Nanobody substitutions against a Cupriavidus response regulator receiver domain

The chemical problem at this site is to cover a mixed surface, where the aliphatic side chains and backbone of a strand lie among helices bearing glutamate and glutamine. Burying nonpolar groups is generally favorable, but polar groups stripped of water need new partners. The target is a response regulator receiver domain-containing protein from Cupriavidus, and the binder is a nanobody. All structures and changes in binding described here come from computation, not measurement.

Target sequence: MPSTAAQPLTTPTTTPASASSPAAGWPRIVVADDHPFCLMALEQELRAAIDCEIVSCEHGHAAWAALRARPAAMLLTDLDLPGMDGLTLARSIRNLEQRDDTPRLPIVAVTATAAGEKAQACLTAGIDVVLQKPVTAAMLGGVLGELL

Starting nanobody: QVQLVESGGGLVQAGGSLRLSCAASGLTSSINTMAWFRRAPGKEREFVAAIEWSGGSTYYADSVKGRFTISRDHAKNTVSLQMNSLRPEDTAVYYCAATRMFLGPAGRRSRLYDYWGQGTRVTVSA

Residues are numbered sequentially along each chain, not by an antibody scheme. The starting design, which is the first lead, engages the target through CDR3. Its Met101, Phe102 and Leu103 lie over the target strand around Val130, while its Arg109, Arg111 and Leu112 meet the target helix carrying Glu146. Each variant is made from the current lead and compared with it.

1. R109N is predicted to be deleterious. In the lead, CDR3 Arg109 rests against target Glu146, forms a salt bridge with it and donates a hydrogen bond to its backbone. The variant yields no reliable model of the complex, so its contacts are unknown. Asparagine may be too short and polar to cover this part of the helix. The starting design remains the lead.

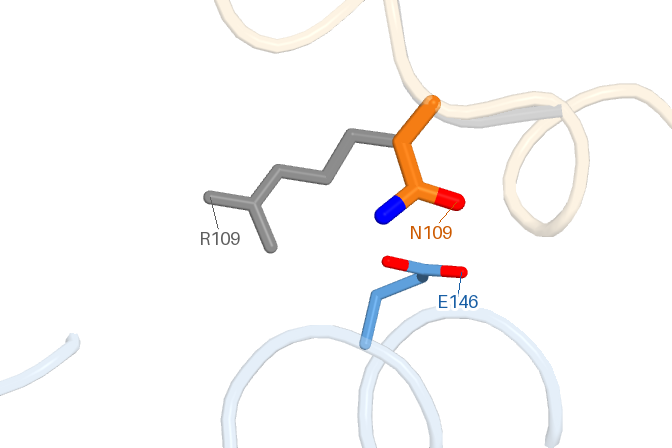
R109N is overlaid on the earlier design's pose beside target Glu146, with the old side chain gray, the new one orange and the target residue blue. These views use one predicted model apiece and draw its polar contacts as dashes; only those that persist from model to model count as bonds in the text.

2. G55V is far superior by the score. Gly55 in CDR2 has no lasting contact with the target, whereas valine sits against target Gly116, Glu117 and Gln120. A helical glycine leaves room for a close approach, and a compact branched side chain probably fills that space, extending the interface beyond CDR3. This variant becomes the current lead.

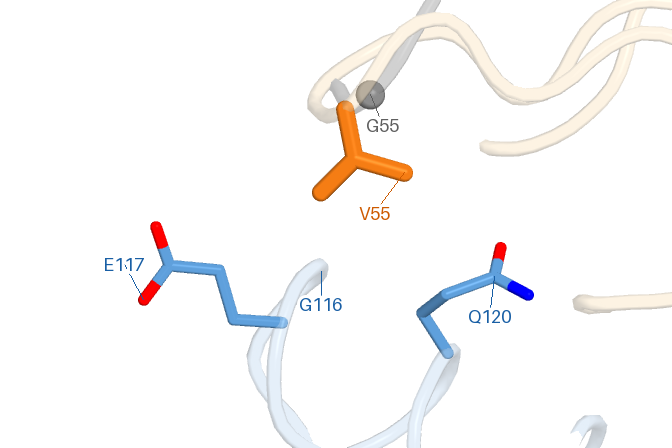
G55V is shown with target Gly116, Glu117 and Gln120.

3. F102W is predicted to be neutral. CDR3 Phe102 contacts target Ala114, Ala119 and Val130, and shares a backbone hydrogen bond with Val130. Tryptophan preserves all of this and also reaches target Thr111 and Gln132. There appears to be room for a larger ring, though the added contacts bring no evident gain. The lead keeps phenylalanine.

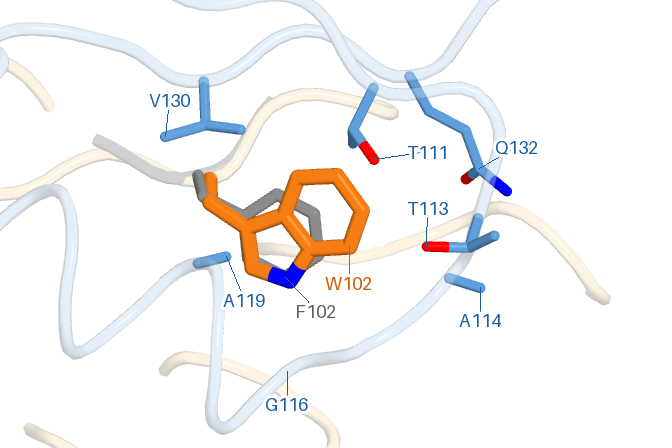
F102W is shown among target Thr111, Thr113, Ala114, Gly116, Ala119, Val130 and Gln132.

4. For S57D/R111Q, the predicted effect is strongly damaging. In the lead, CDR2 Ser57 hydrogen-bonds to target Gln120, and CDR3 Arg111 lies against target Gly145 and Glu146, forming a salt bridge with the latter. The variant cannot be placed with confidence. Both substitutions make the binder more negative near a site bearing glutamates, which may be unfavorable, but their effects cannot be separated. Neither is kept.

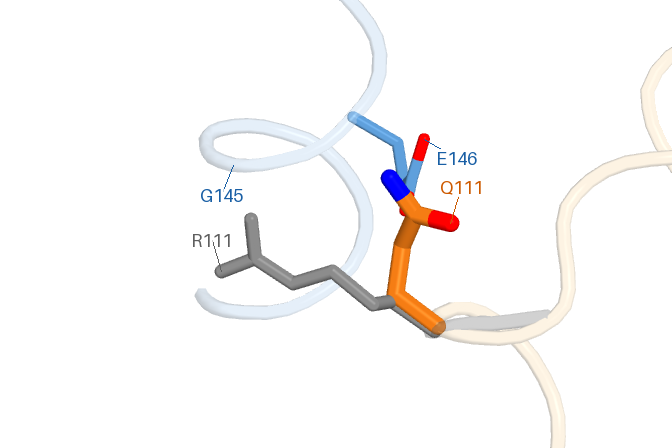
R111Q is superimposed on the earlier design's pose, next to target Gly145 and Glu146.

5. V55G/R109I is far inferior by the score. It removes both the valine that covers target Gly116, Glu117 and Gln120 and the arginine paired with target Glu146, and no dependable pose emerges. Undoing G55V could account for much of the loss, so the result says little about isoleucine itself. The lead is unchanged.

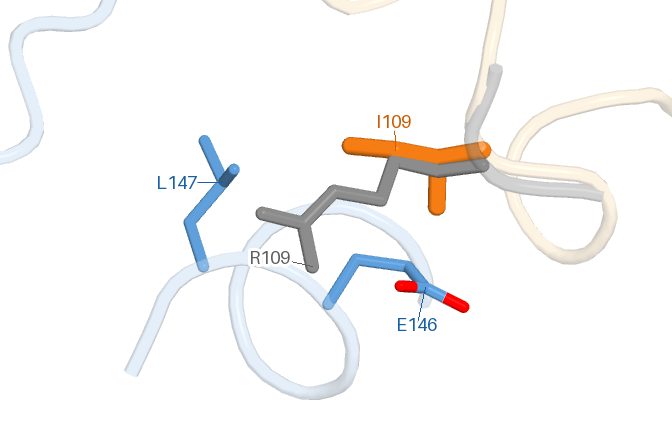
R109I is laid onto the earlier design's pose, with target Glu146 and Leu147.

6. S57G/L103I is predicted to be highly deleterious. Glycine at binder position 57 gives up the hydrogen bond to target Gln120, while isoleucine at 103 still touches target Val129, as leucine does. The missing bond is the visible difference, although a more flexible CDR2 or branching close to the CDR3 backbone could also matter. The pair is not carried forward.

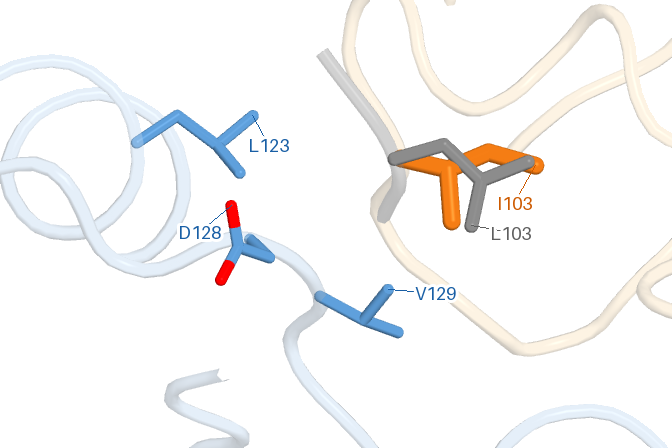
L103I is shown near target Leu123, Asp128 and Val129.

7. With E52L/S110E, the prediction is beneficial. CDR2 Glu52 only grazes target Gln120 and Leu123, whereas leucine settles against Leu123. Binder position 110 makes no persistent contact as either serine or glutamate. Replacing a carboxylate with hydrocarbon beside a target leucine is a plausible explanation, but neither substitution is tested alone. Both enter the current lead.

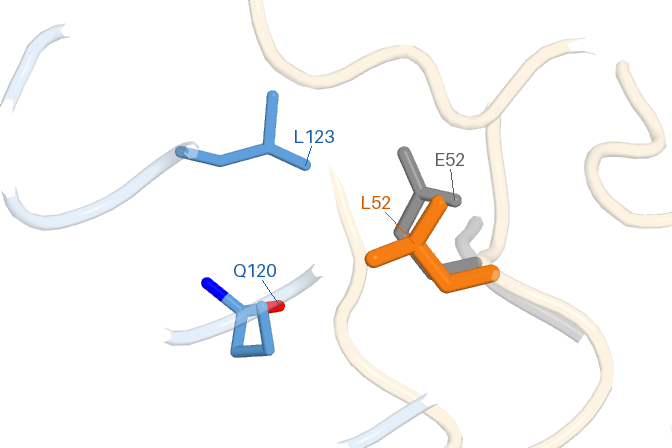
E52L is shown beside target Gln120 and Leu123.

8. R100S/R109F is predicted to be advantageous. CDR3 Arg100 leans on target Met139, which serine scarcely reaches. Phe109 gives up the arginine's salt bridge and hydrogen bond to target Glu146 but lies against both Glu146 and Leu147, and binder Arg111 picks up contact with target Gly145. Taken with R109N, this suggests that covering the helix may matter more than charge at position 109, though the gain belongs to the pair. Both substitutions are carried forward.

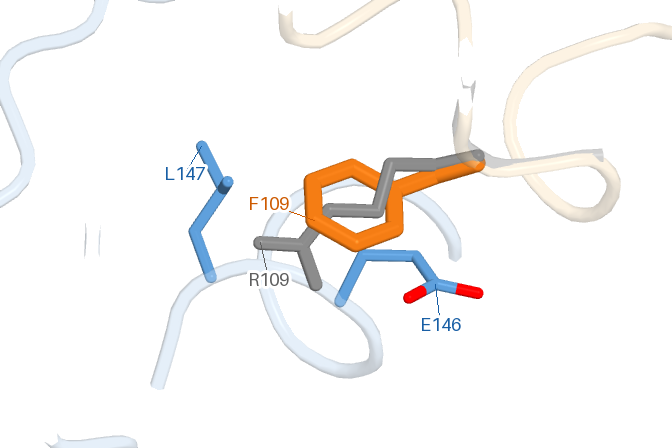
R109F is shown with target Glu146 and Leu147.

9. By the score, M101L is far inferior to the current lead. CDR3 Met101 spans target Val129 and Leu131 on the strand and Met139 and Val143 on the helix. Leucine retains only the strand contacts, and binder Arg111 also loses touch with target Gly145. Since both side chains are hydrophobic, the likely difference is methionine's longer, unbranched reach. Methionine stays.

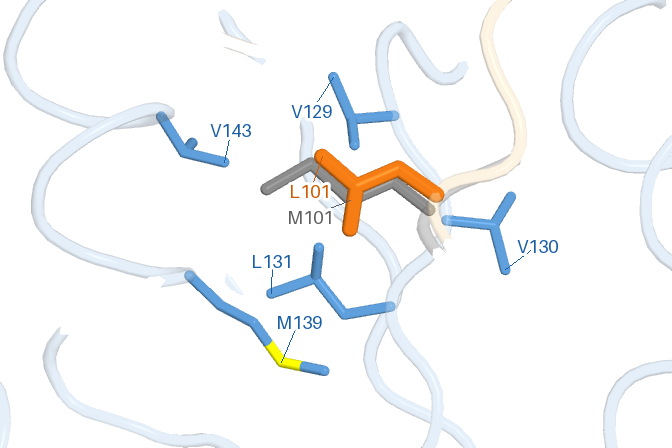
M101L is shown among target Val129, Val130, Leu131, Met139 and Val143.

10. Y59F/S100P is predicted to be damaging. CDR2 Tyr59 brushes target Gln120 and Leu123, while phenylalanine holds no stable contact. Proline at 100 stays as marginal to target Met139 as serine, and binder Phe102 gains contact with target Ala115. These small shifts do not explain the result, though loss of the hydroxyl or proline's constraint on the loop might contribute. Neither substitution is retained.

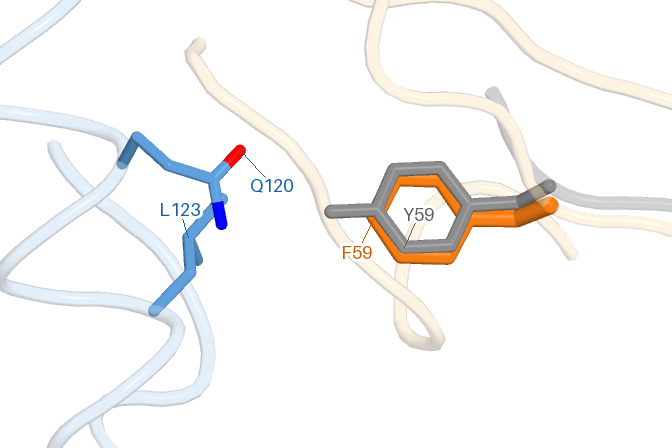
Y59F is shown near target Gln120 and Leu123.

11. R111H is predicted to be tolerated, about level with the current lead. Binder Arg111 lies along target Gly145 and Glu146. Histidine drops the Gly145 contact but stays against Glu146 and hydrogen-bonds to it through both backbone and side chain. The two arrangements seem to be a roughly even trade, and the lead keeps arginine.

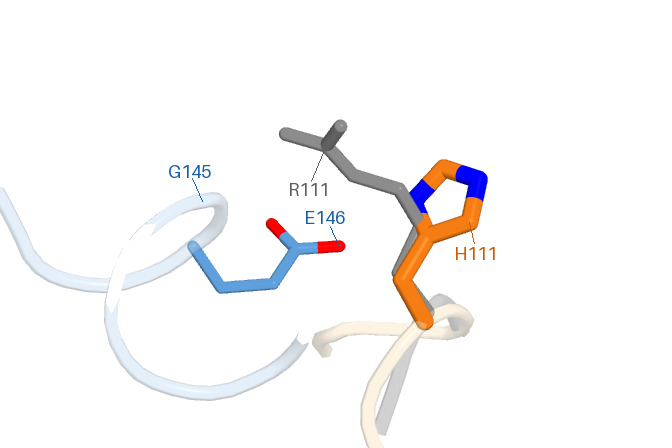
R111H is shown beside target Gly145 and Glu146.

12. The prediction for S54Y/L103H is strongly deleterious. In the lead, CDR2 Ser54 just reaches target Gly116, and CDR3 Leu103 rests on target Val129. The variant's placement is too uncertain to assign contacts. Tyrosine may crowd the helix, or polar histidine may be a poor partner for valine, and either could be responsible. The lead stands.

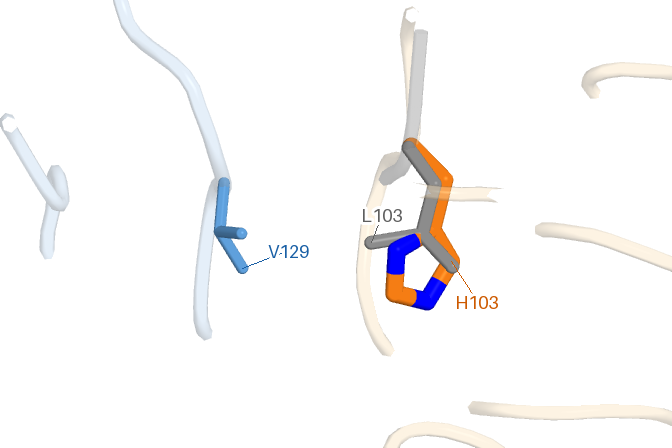
L103H is overlaid on the earlier design's pose, next to target Val129.

13. L52R/F102L is much inferior by the score. Arginine at 52 still meets target Leu123. Leucine at 102 keeps target Ala119 and Val130, including the backbone bond, but exchanges Ala114 for Leu123. Binder Gly104 gains a backbone hydrogen bond with target Asp128, while in CDR2, Val55 loses target Glu117 and Ser57 loses its bond to target Gln120. The pair may shift CDR2 away from its helix, and it is not kept.

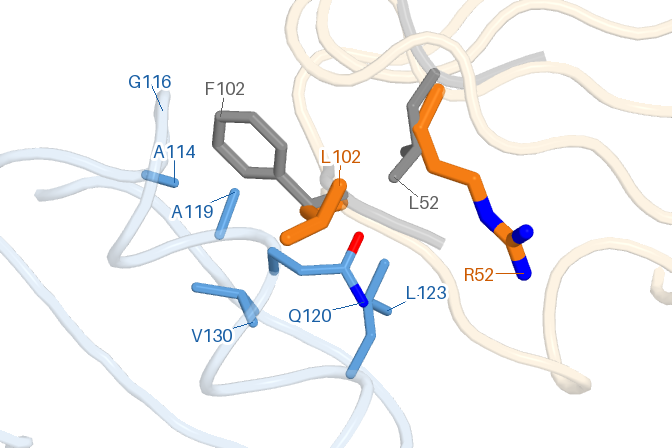
L52R/F102L is shown with target Ala114, Gly116, Ala119, Gln120, Leu123 and Val130.

14. L52W/G104Y is predicted to be severely damaging. Tryptophan keeps the leucine's contact with target Leu123 and adds Ala119. Where CDR3 Gly104 only skims target Leu123 and Asp128, tyrosine presses on the former and forms a backbone hydrogen bond with the latter. However, binder Val55 loses target Gly116 and Glu117, and binder Ser57 no longer bonds to target Gln120. The added bulk probably props CDR2 off the surface. Neither substitution goes forward.

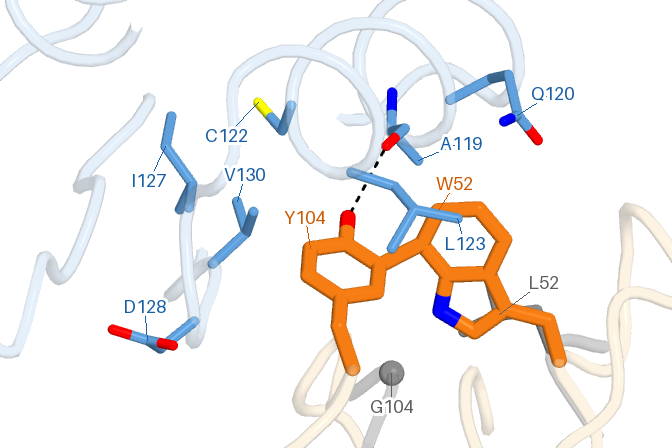
L52W/G104Y is shown with target Ala119, Gln120, Cys122, Leu123, Ile127, Asp128 and Val130.

15. V55H/F102H comes out far inferior by the score. Histidine at 55 touches target Gln120 in place of Gly116 and Glu117. Histidine at 102 preserves the phenylalanine's contacts and adds a hydrogen bond to the backbone of target Ala114. Losing the valine's close fit, burying a more polar ring, or both may outweigh that bond. The lead is unchanged.

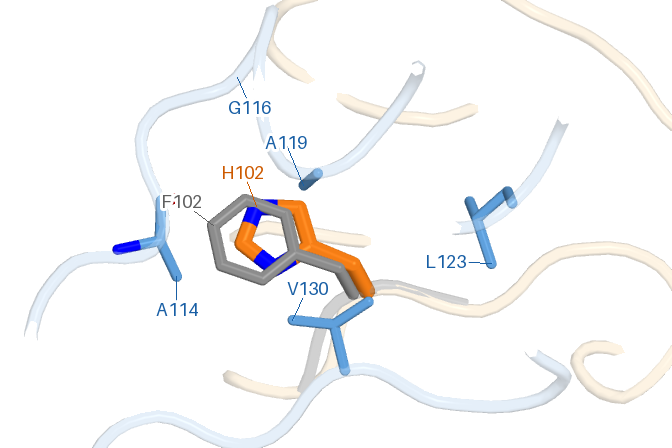
F102H is shown among target Ala114, Gly116, Ala119, Leu123 and Val130.

The best design overall is variant 8, which carries E52L/G55V/R100S/R109F/S110E. It is far superior to the starting nanobody by the score, and its interface is predicted with confidence.

Final nanobody: QVQLVESGGGLVQAGGSLRLSCAASGLTSSINTMAWFRRAPGKEREFVAAILWSVGSTYYADSVKGRFTISRDHAKNTVSLQMNSLRPEDTAVYYCAATSMFLGPAGRFERLYDYWGQGTRVTVSA

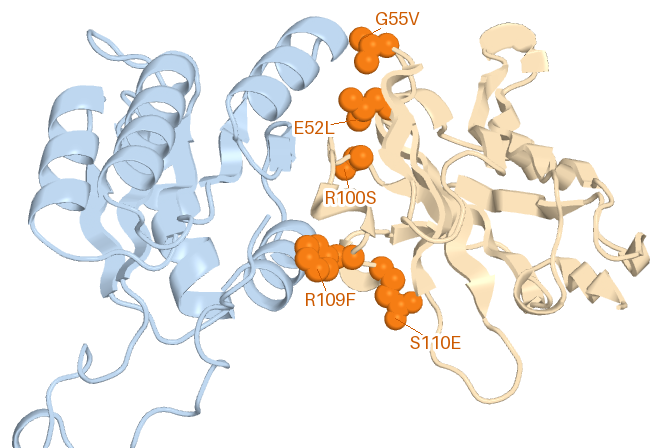
The whole final complex is shown with the target pale blue, the binder pale orange and the side chains that differ from the start as orange spheres.

The predictions favor a hydrophobic CDR3 core over the target strand. Binder position 101 needs a long, flexible side chain such as methionine to reach target Met139 and Val143. Position 102 suits phenylalanine or tryptophan, with its backbone bonded to target Val130, and binder Leu103 covers target Val129. Along the target helix bearing Glu146, the favored design places Phe109, Leu112 (never varied) and a polar residue at 111, where arginine and histidine fare alike.

In CDR2, the clearest predicted gain comes from a compact valine at 55 against target Gly116. Variants with paired substitutions also support, less directly, leucine at 52 against target Leu123 and serine at 57 bonded to target Gln120. The predictions disfavor leucine at 101, asparagine at 109, and combinations that put histidine into the hydrophobic core or add bulk or charge at the expense of the CDR2 contacts.